The target is the bacterial ribonuclease P protein component.

Target sequence: MLSRANRLTLGVDYRSVVRRGTRCAGAHTVTHIMARSDDDVRFGFIVSKAVGNAVVRNTVRRRLKAVCHEALAELDPGRDVVIRALNVSADADFATLRAEVLRCLRRGRA

Starting minibinder sequence: ESILERFVREMIEDLGVPYSDATVRNIARRTDDLIDDDDMDKALGLAEVFLEEYFEAHGVPRARYERAFRRAYARRQ

Predicted starting complex, target first:
Amino acid sequence: MLSRANRLTLGVDYRSVVRRGTRCAGAHTVTHIMARSDDDVRFGFIVSKAVGNAVVRNTVRRRLKAVCHEALAELDPGRDVVIRALNVSADADFATLRAEVLRCLRRGRA
Amino acid sequence: ESILERFVREMIEDLGVPYSDATVRNIARRTDDLIDDDDMDKALGLAEVFLEEYFEAHGVPRARYERAFRRAYARRQ
Repeated sequence: MLSRANRLTLGVDYRSVVRRGTRCAGAHTVTHIMARSDDDVRFGFIVSKAVGNAVVRNTVRRRLKAVCHEALAELDPGRDVVIRALNVSADADFATLRAEVLRCLRRGRA
Repeated sequence: ESILERFVREMIEDLGVPYSDATVRNIARRTDDLIDDDDMDKALGLAEVFLEEYFEAHGVPRARYERAFRRAYARRQ
């Protein structure tokens, strides 16, 4: 489970990561990664209404959180990450989303 | 006028940038398209992504709009 200490919660932080972070686009997601001055790692998620109804959006969000929780063991410290689910993400199986997101998270290393 | 449209309009007016009602609606709509929950602070932060784009297009220095964003954030606390 992705803990609250590893979550982006402030709108200003979402803005900073989306505007200033390095962008990695996949078939189903767009990942933004920005370096932090401390060792914390935090994740934020954007799952738009176009992805589907509330049940579908919650499922996609849970899958992305699970991938991020798994990734914590291997990511370099000091990163803020925002992952945007594209409309087609609801059609992808978990393994596809996982592989795509992990590829981006590994490439975002400084 | 929605909460998001009002926020967008007020930010643009604070910086004295010319705008139309269509501009306000467009920025608010693009923001709303990204949002799936009732987290207003997150929504306003995402609106600021599009506001930055607009201000930069109108020659507003980063220091000016960053200051305006900080003022708006402080008022919400």

All structures and binding effects described here are computed predictions, not measurements.

## Design 1: L44R/A72R

What is the expected effect of L44R/A72R on binding?

Prediction: It is expected to enhance binding, and this becomes the best design so far.

The binder's Leu44, in helix 3, and Ala72, in helix 4, make no steady contact with the target, and neither do the arginines that replace them. The contacts therefore do not explain the gain. Both substitutions are carried forward.

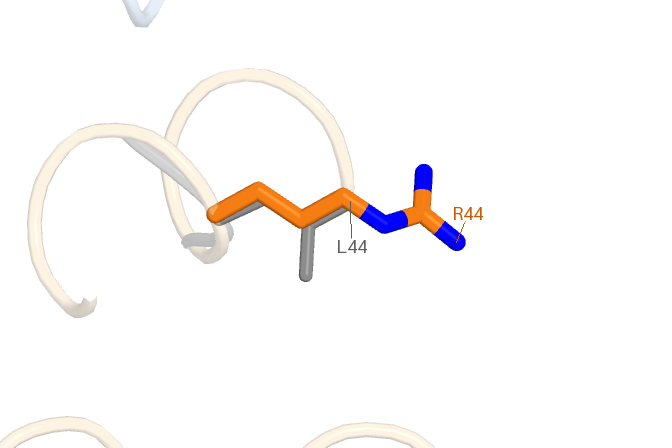
Close-up of L44R, with the old side chain gray and the new one orange; target residues are blue in close-ups, but none is near enough to appear here. Here and below, any dashes link polar atoms that lie close in one sampled model; the discussion ignores those that don't recur across predictions.

## Design 2: L34F/E56A/Y73E

Does L34F/E56A/Y73E damage binding to the target?

Prediction: It does; modelled binding suffers greatly, and the substitutions are dropped.

In the best design so far, the binder's Leu34 and Tyr73 rest against the target's Ile46 and Val12, respectively, while its Glu56 forms a salt bridge with target Arg19. The variant cannot be placed reliably on the target. Disturbed hydrophobic packing and the missing charge could both contribute.

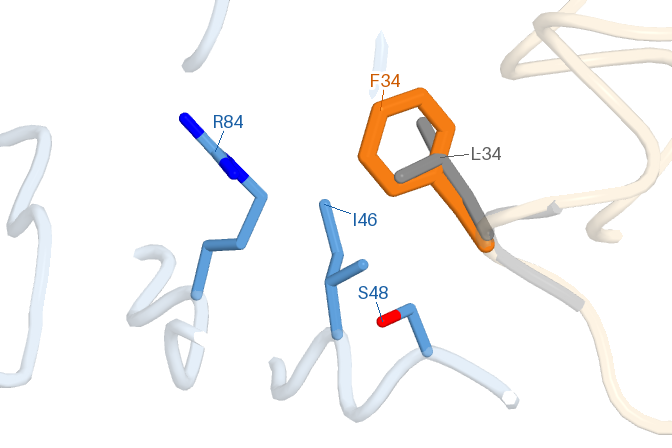
L34F laid onto the earlier design's pose, with target Ile46, Ser48 and Arg84.

## Design 3: D36L/E56R/R62F

Does D36L/E56R/R62F represent an improvement in binding?

Prediction: No, a large regression is predicted, so the best design so far stands.

The binder's loop residue Asp36 lies against target Val47 and Arg57 and pairs with Arg61. Binder Glu56 pairs with target Arg19, and binder Arg62 touches target Arg20 despite their like charges. No dependable bound arrangement emerges for the variant. Losing acids opposite these arginines probably outweighs any repulsion relieved at position 62.

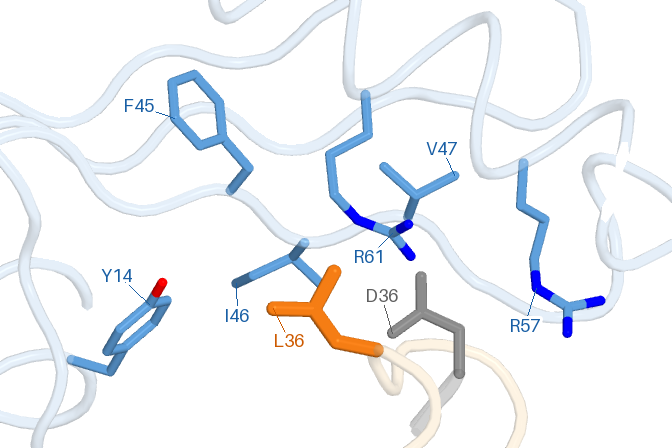
D36L, with target residues including Val47, Arg57 and Arg61.

## Design 4: D41S/E48R

Would you keep the D41S/E48R variant or drop it?

Prediction: Drop it; predicted binding suffers severely.

In binder helix 3, Asp41 hydrogen-bonds to the backbone of target Gly11, and Glu48 lies along target Arg15 in a salt bridge. After the substitutions, the binder's position is uncertain. Serine may be too short to reach that backbone, and arginine would set a positive charge against Arg15.

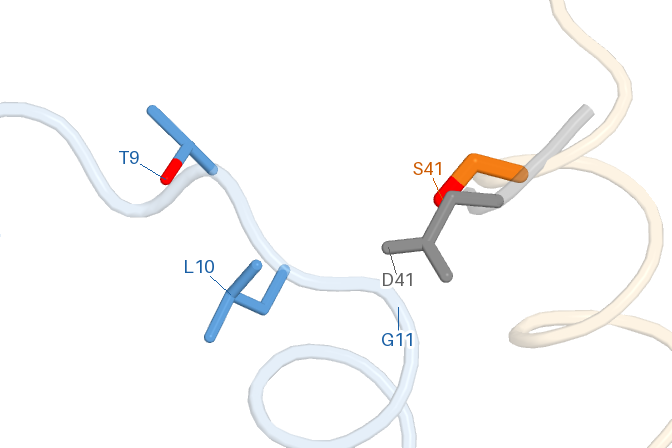
D41S superimposed on the earlier design's pose, with target Thr9, Leu10 and Gly11.

## Design 5: L46N

How is L46N expected to affect binding?

Prediction: It is expected to diminish binding sharply, so leucine stays.

The binder's Leu46, in helix 3, nestles against the target's Ile46. With asparagine there, no convincing complex is predicted. Because this substitution comes alone, the loss can be assigned to it. A polar amide is probably a poor partner for isoleucine, whose side chain offers no hydrogen bonds to replace those made with water.

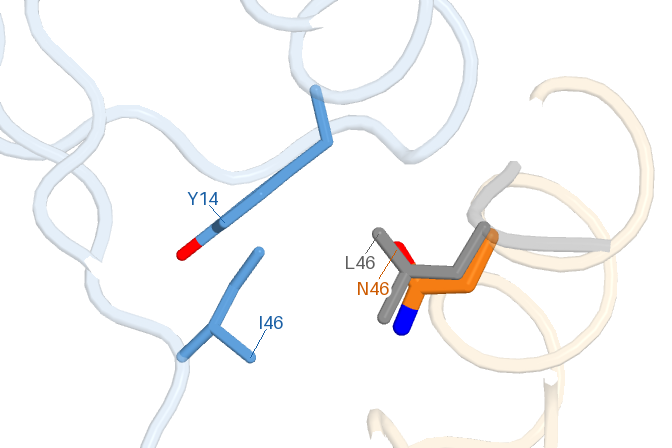
L46N laid onto the earlier design's pose, with target Tyr14 and Ile46.

## Design 6: E52N/R62M

Is E52N/R62M harmful to binding?

Prediction: It is; computed binding is far worse, and neither substitution is kept.

Binder Glu52 reaches from helix 3 into a cluster of target arginines, forming salt bridges with Arg15, Arg19 and Arg20. Binder Arg62 sits beside that same Arg20. The variant has no well-defined placement. Neutral asparagine cannot form those salt bridges, a plausible cause, although R62M may share the responsibility.

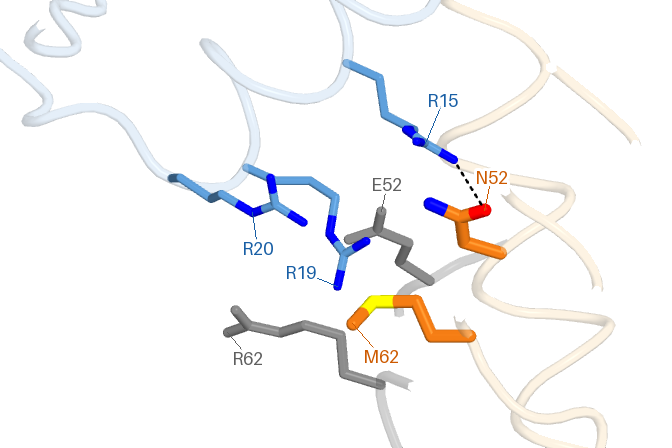
E52N/R62M, with target Arg15, Arg19 and Arg20.

## Design 7: L34H/D36E/E52D

Is L34H/D36E/E52D an improvement on the best design so far?

Prediction: No, it is a large step back in predicted binding and is set aside.

Before the change, binder Leu34 touches target Ile46, binder Asp36 pairs with target Arg61, and binder Glu52 engages the arginine cluster. The new contacts are too uncertain to read. Both acids keep their charge, so their altered reach may matter, or the more polar histidine may be unsuited to Ile46.

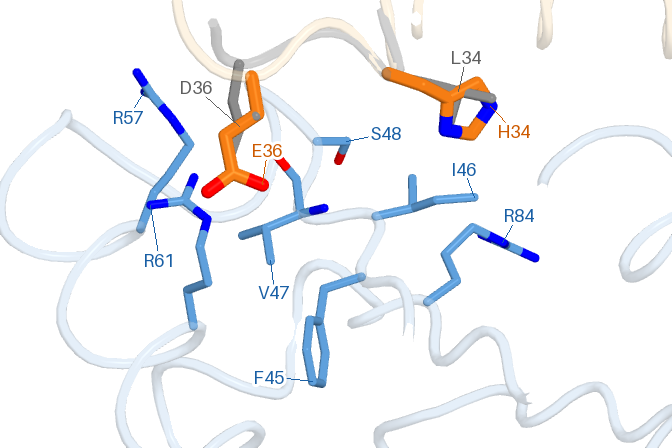
L34H/D36E overlaid on the earlier design's pose, with target residues including Ile46, Val47, Arg57 and Arg61.

## Design 8: D32S/G45E

Should D32S/G45E be kept or dropped?

Prediction: Drop it; modelled binding falls steeply.

Binder Asp32, in helix 2, forms a salt bridge with target Lys49, while binder Gly45, in helix 3, just grazes target Gly11 and Arg15. The variant finds no reliable fit. Serine lacks the charge to pair with lysine, and glutamate may crowd a spot where glycine lets the helix approach closely.

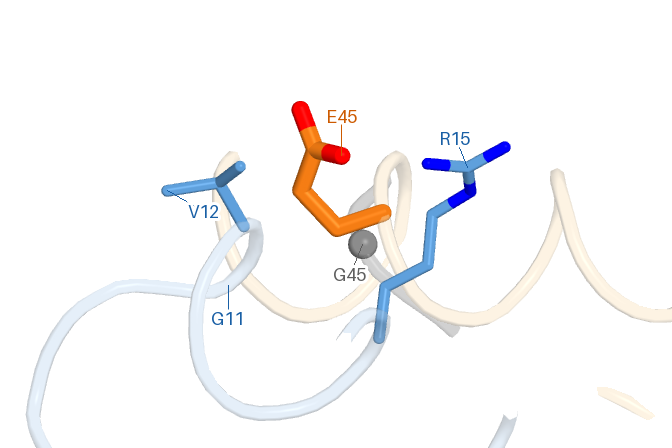
G45E, with target Gly11, Val12 and Arg15.

## Design 9: E48M/E66D

What effect on binding would you expect from E48M/E66D?

Prediction: It is expected to diminish binding and is not carried forward.

Binder Met48 still lies against target Arg15 but lacks the salt bridge that glutamate makes. In binder helix 4, shortening Glu66 to aspartate switches its salt bridge from target Arg20 to Arg15. Binder Val49 also loses touch with target Arg19. Together, these changes suggest a looser hold on the arginine cluster.

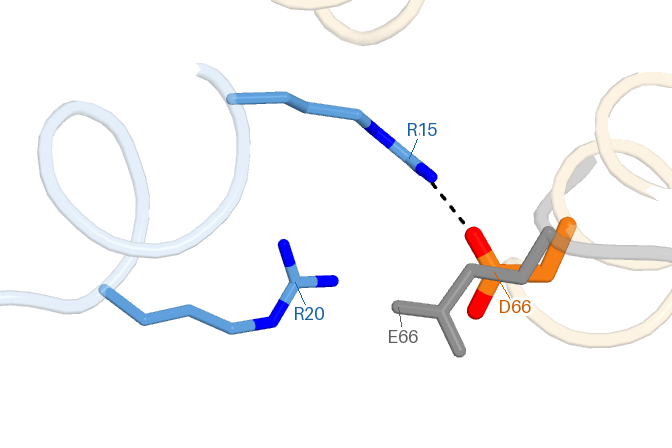
E66D, with target Arg15 and Arg20.

## Design 10: E48P/R62Q

Does E48P/R62Q impair binding to the target?

Prediction: It does; predicted binding suffers badly, and the variant is discarded.

The substitutions remove binder Glu48, which pairs with target Arg15, and binder Arg62, which leans on target Arg20. How the variant would sit is unresolved. Proline carries no charge and cannot donate a backbone hydrogen bond, so it may also distort helix 3. The glutamine's own effect cannot be separated out.

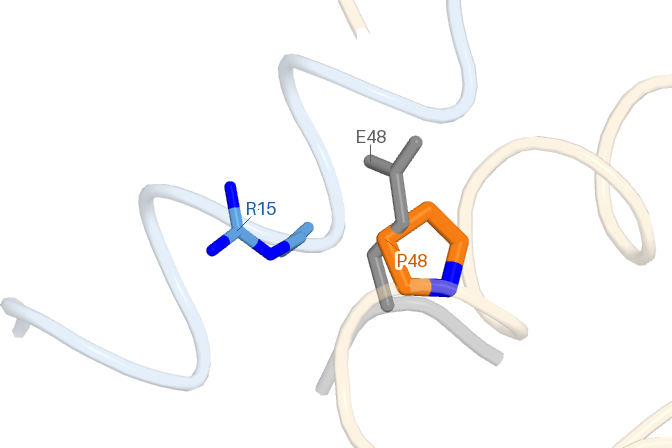
E48P, with target Arg15.

## Design 11: H58N

Does H58N represent an improvement in binding?

Prediction: No; computed binding is about the same, and the best design so far keeps its histidine.

Neither histidine nor asparagine at this position in binder helix 3 makes lasting contact with the target, which is consistent with the substitution mattering little.

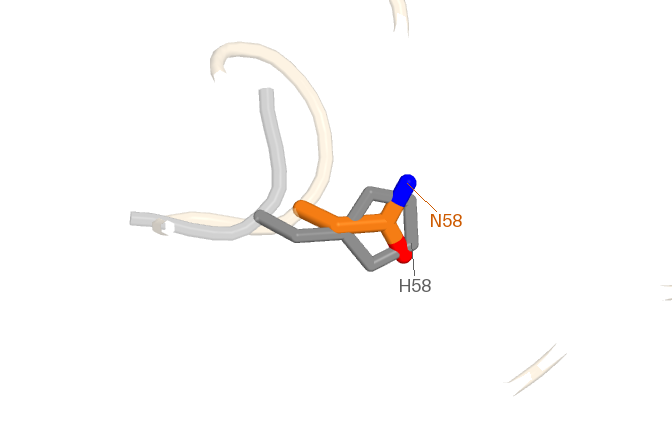
H58N, with no target residue close enough to be drawn.

## Design 12: E48D/F69M/Y73H

Would you retain E48D/F69M/Y73H or let it go?

Prediction: Let it go; modelled binding suffers.

Binder Asp48 still touches target Arg15, but the salt bridge is gone, probably because aspartate is shorter than glutamate. In binder helix 4, Met69 and His73 preserve the contacts of Phe69 and Tyr73 with target Arg15 and Val12, respectively. The lost salt bridge is one candidate cause, though these smaller side chains may also fit less snugly.

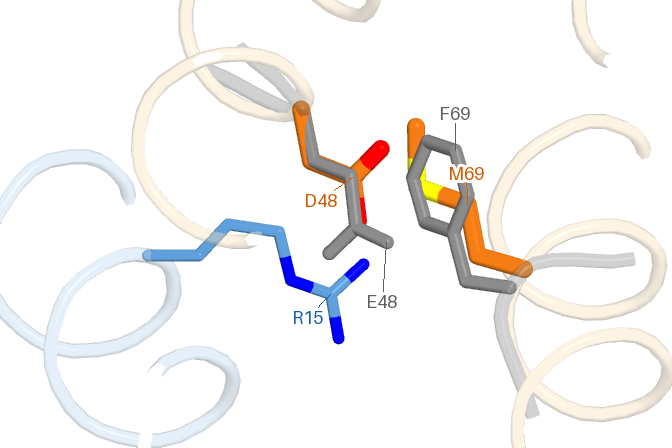
E48D/F69M, with target Arg15.

## Design 13: D41V/E66G

What is D41V/E66G expected to do to binding?

Prediction: It is expected to weaken binding greatly, so both acids stay.

Binder Asp41 accepts a hydrogen bond from the backbone of target Gly11, and binder Glu66 pairs with target Arg20. Neither new side chain can do the same, and the variant yields no trustworthy complex. Glycine may also loosen helix 4.

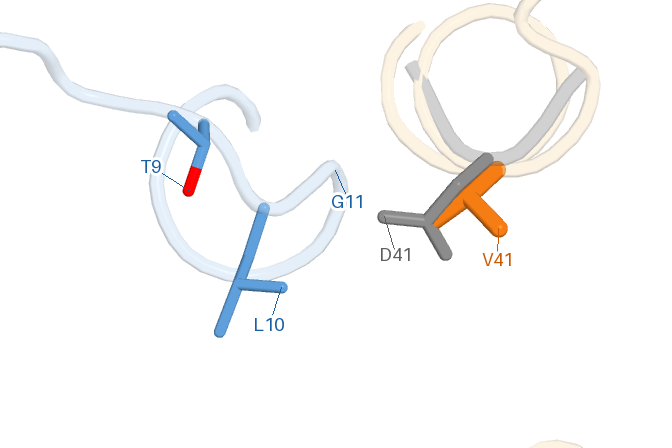
D41V superimposed on the earlier design's pose, with target Thr9, Leu10 and Gly11.

## Design 14: D33N/I35V/F50Y

Does D33N/I35V/F50Y damage binding?

Prediction: It doesn't; predicted binding improves, and all three substitutions join L44R/A72R in the best design so far.

In binder helix 2, Asn33 keeps the backbone-to-backbone hydrogen bond that Asp33 makes with target Lys49. The binder's loop residue Val35, like isoleucine before it, only brushes that lysine, and position 50 in helix 3 has no steady target contact either way. Elsewhere, binder Leu46 gains contact with target Tyr14. This may reflect a subtly better fit, but no single substitution can be credited.

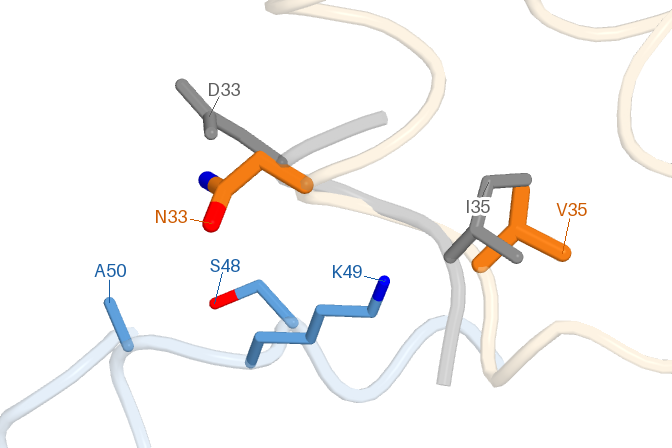
D33N/I35V, with target Ser48, Lys49 and Ala50.

## Design 15: E48L/E52G

Does E48L/E52G improve on the best design so far?

Prediction: No, a major regression is computed, and the substitutions are dropped.

Binder Glu48 and Glu52 both form salt bridges with target Arg15, and Glu52 also pairs with target Arg19 and Arg20. With leucine and glycine in their place, the binding mode is unclear. The arginine cluster probably loses much of the negative charge facing it, and glycine may destabilize helix 3.

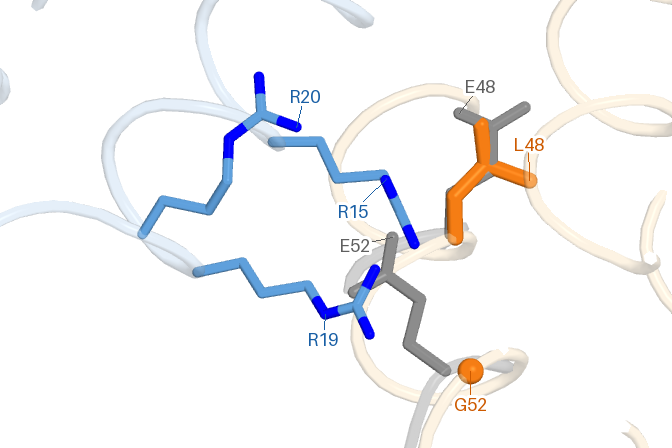
E48L/E52G, with target Arg15, Arg19 and Arg20.

## Design 16: M11N

Would you keep the M11N variant or drop it?

Prediction: Keep it; predicted binding improves, making this the best design so far.

Position 11 lies in binder helix 1, where neither methionine nor asparagine consistently touches the target. The contacts offer no explanation for the improvement.

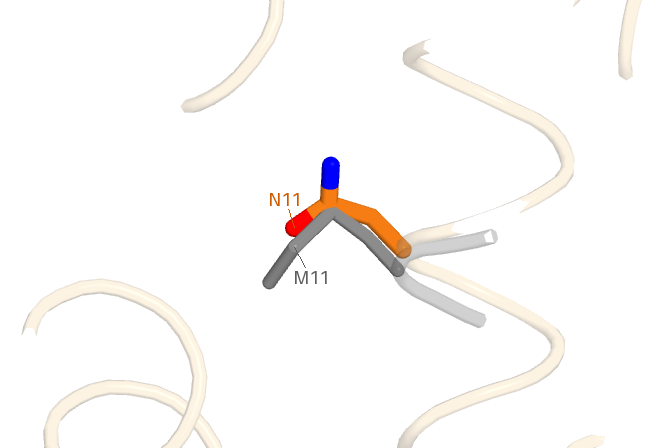
M11N, with no target residue near enough to be shown.

## What this target wants from a binder

The best design overall carries M11N/D33N/I35V/L44R/F50Y/A72R. It is predicted to bind far better than the starting design, and its interface is modelled with confidence.

Final sequence: ESILERFVRENIEDLGVPYSDATVRNIARRTDNLVDDDDMDKARGLAEVYLEEYFEAHGVPRARYERAFRRRYARRQ

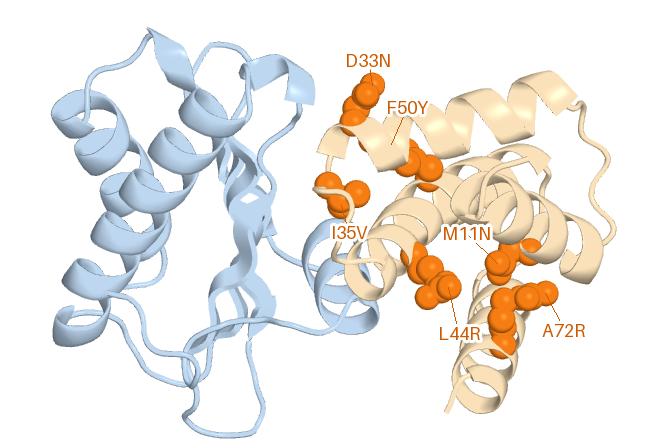
The whole final complex, with the target pale blue, the binder pale orange and side chains that differ from the start as orange spheres.

The predictions favor acidic side chains facing the target's positive charges. Binder Glu48, Glu52, Glu56 and Glu66 engage the target's Arg15, Arg19 and Arg20 cluster. In the final model, binder Asp36 pairs with target Arg57 and Arg61, and binder Asp32 and Asp37 pair with target Lys49. The binder's Asn33, Asp41 and Lys42 add hydrogen bonds to the target backbone at Lys49, Gly11 and Phe45, respectively.

They also favor hydrophobic packing alongside those charges. The clearest case is binder Leu46, against target Tyr14 and Ile46. Binder Leu34 also meets target Ile46, binder Val49 lies against target Val18 and its neighboring arginines, and the binder's aromatic Phe69 and Tyr73 cover target Arg15 and Val12.

The predictions argue against asparagine at binder position 46. Less directly, because these substitutions come in groups, they argue against removing, reversing or resizing the interface acids, enlarging Gly45, or introducing proline or glycine into the contacting helices. The predicted gains all come from changing side chains with little or no direct target contact while leaving the charged and hydrophobic contact residues in place.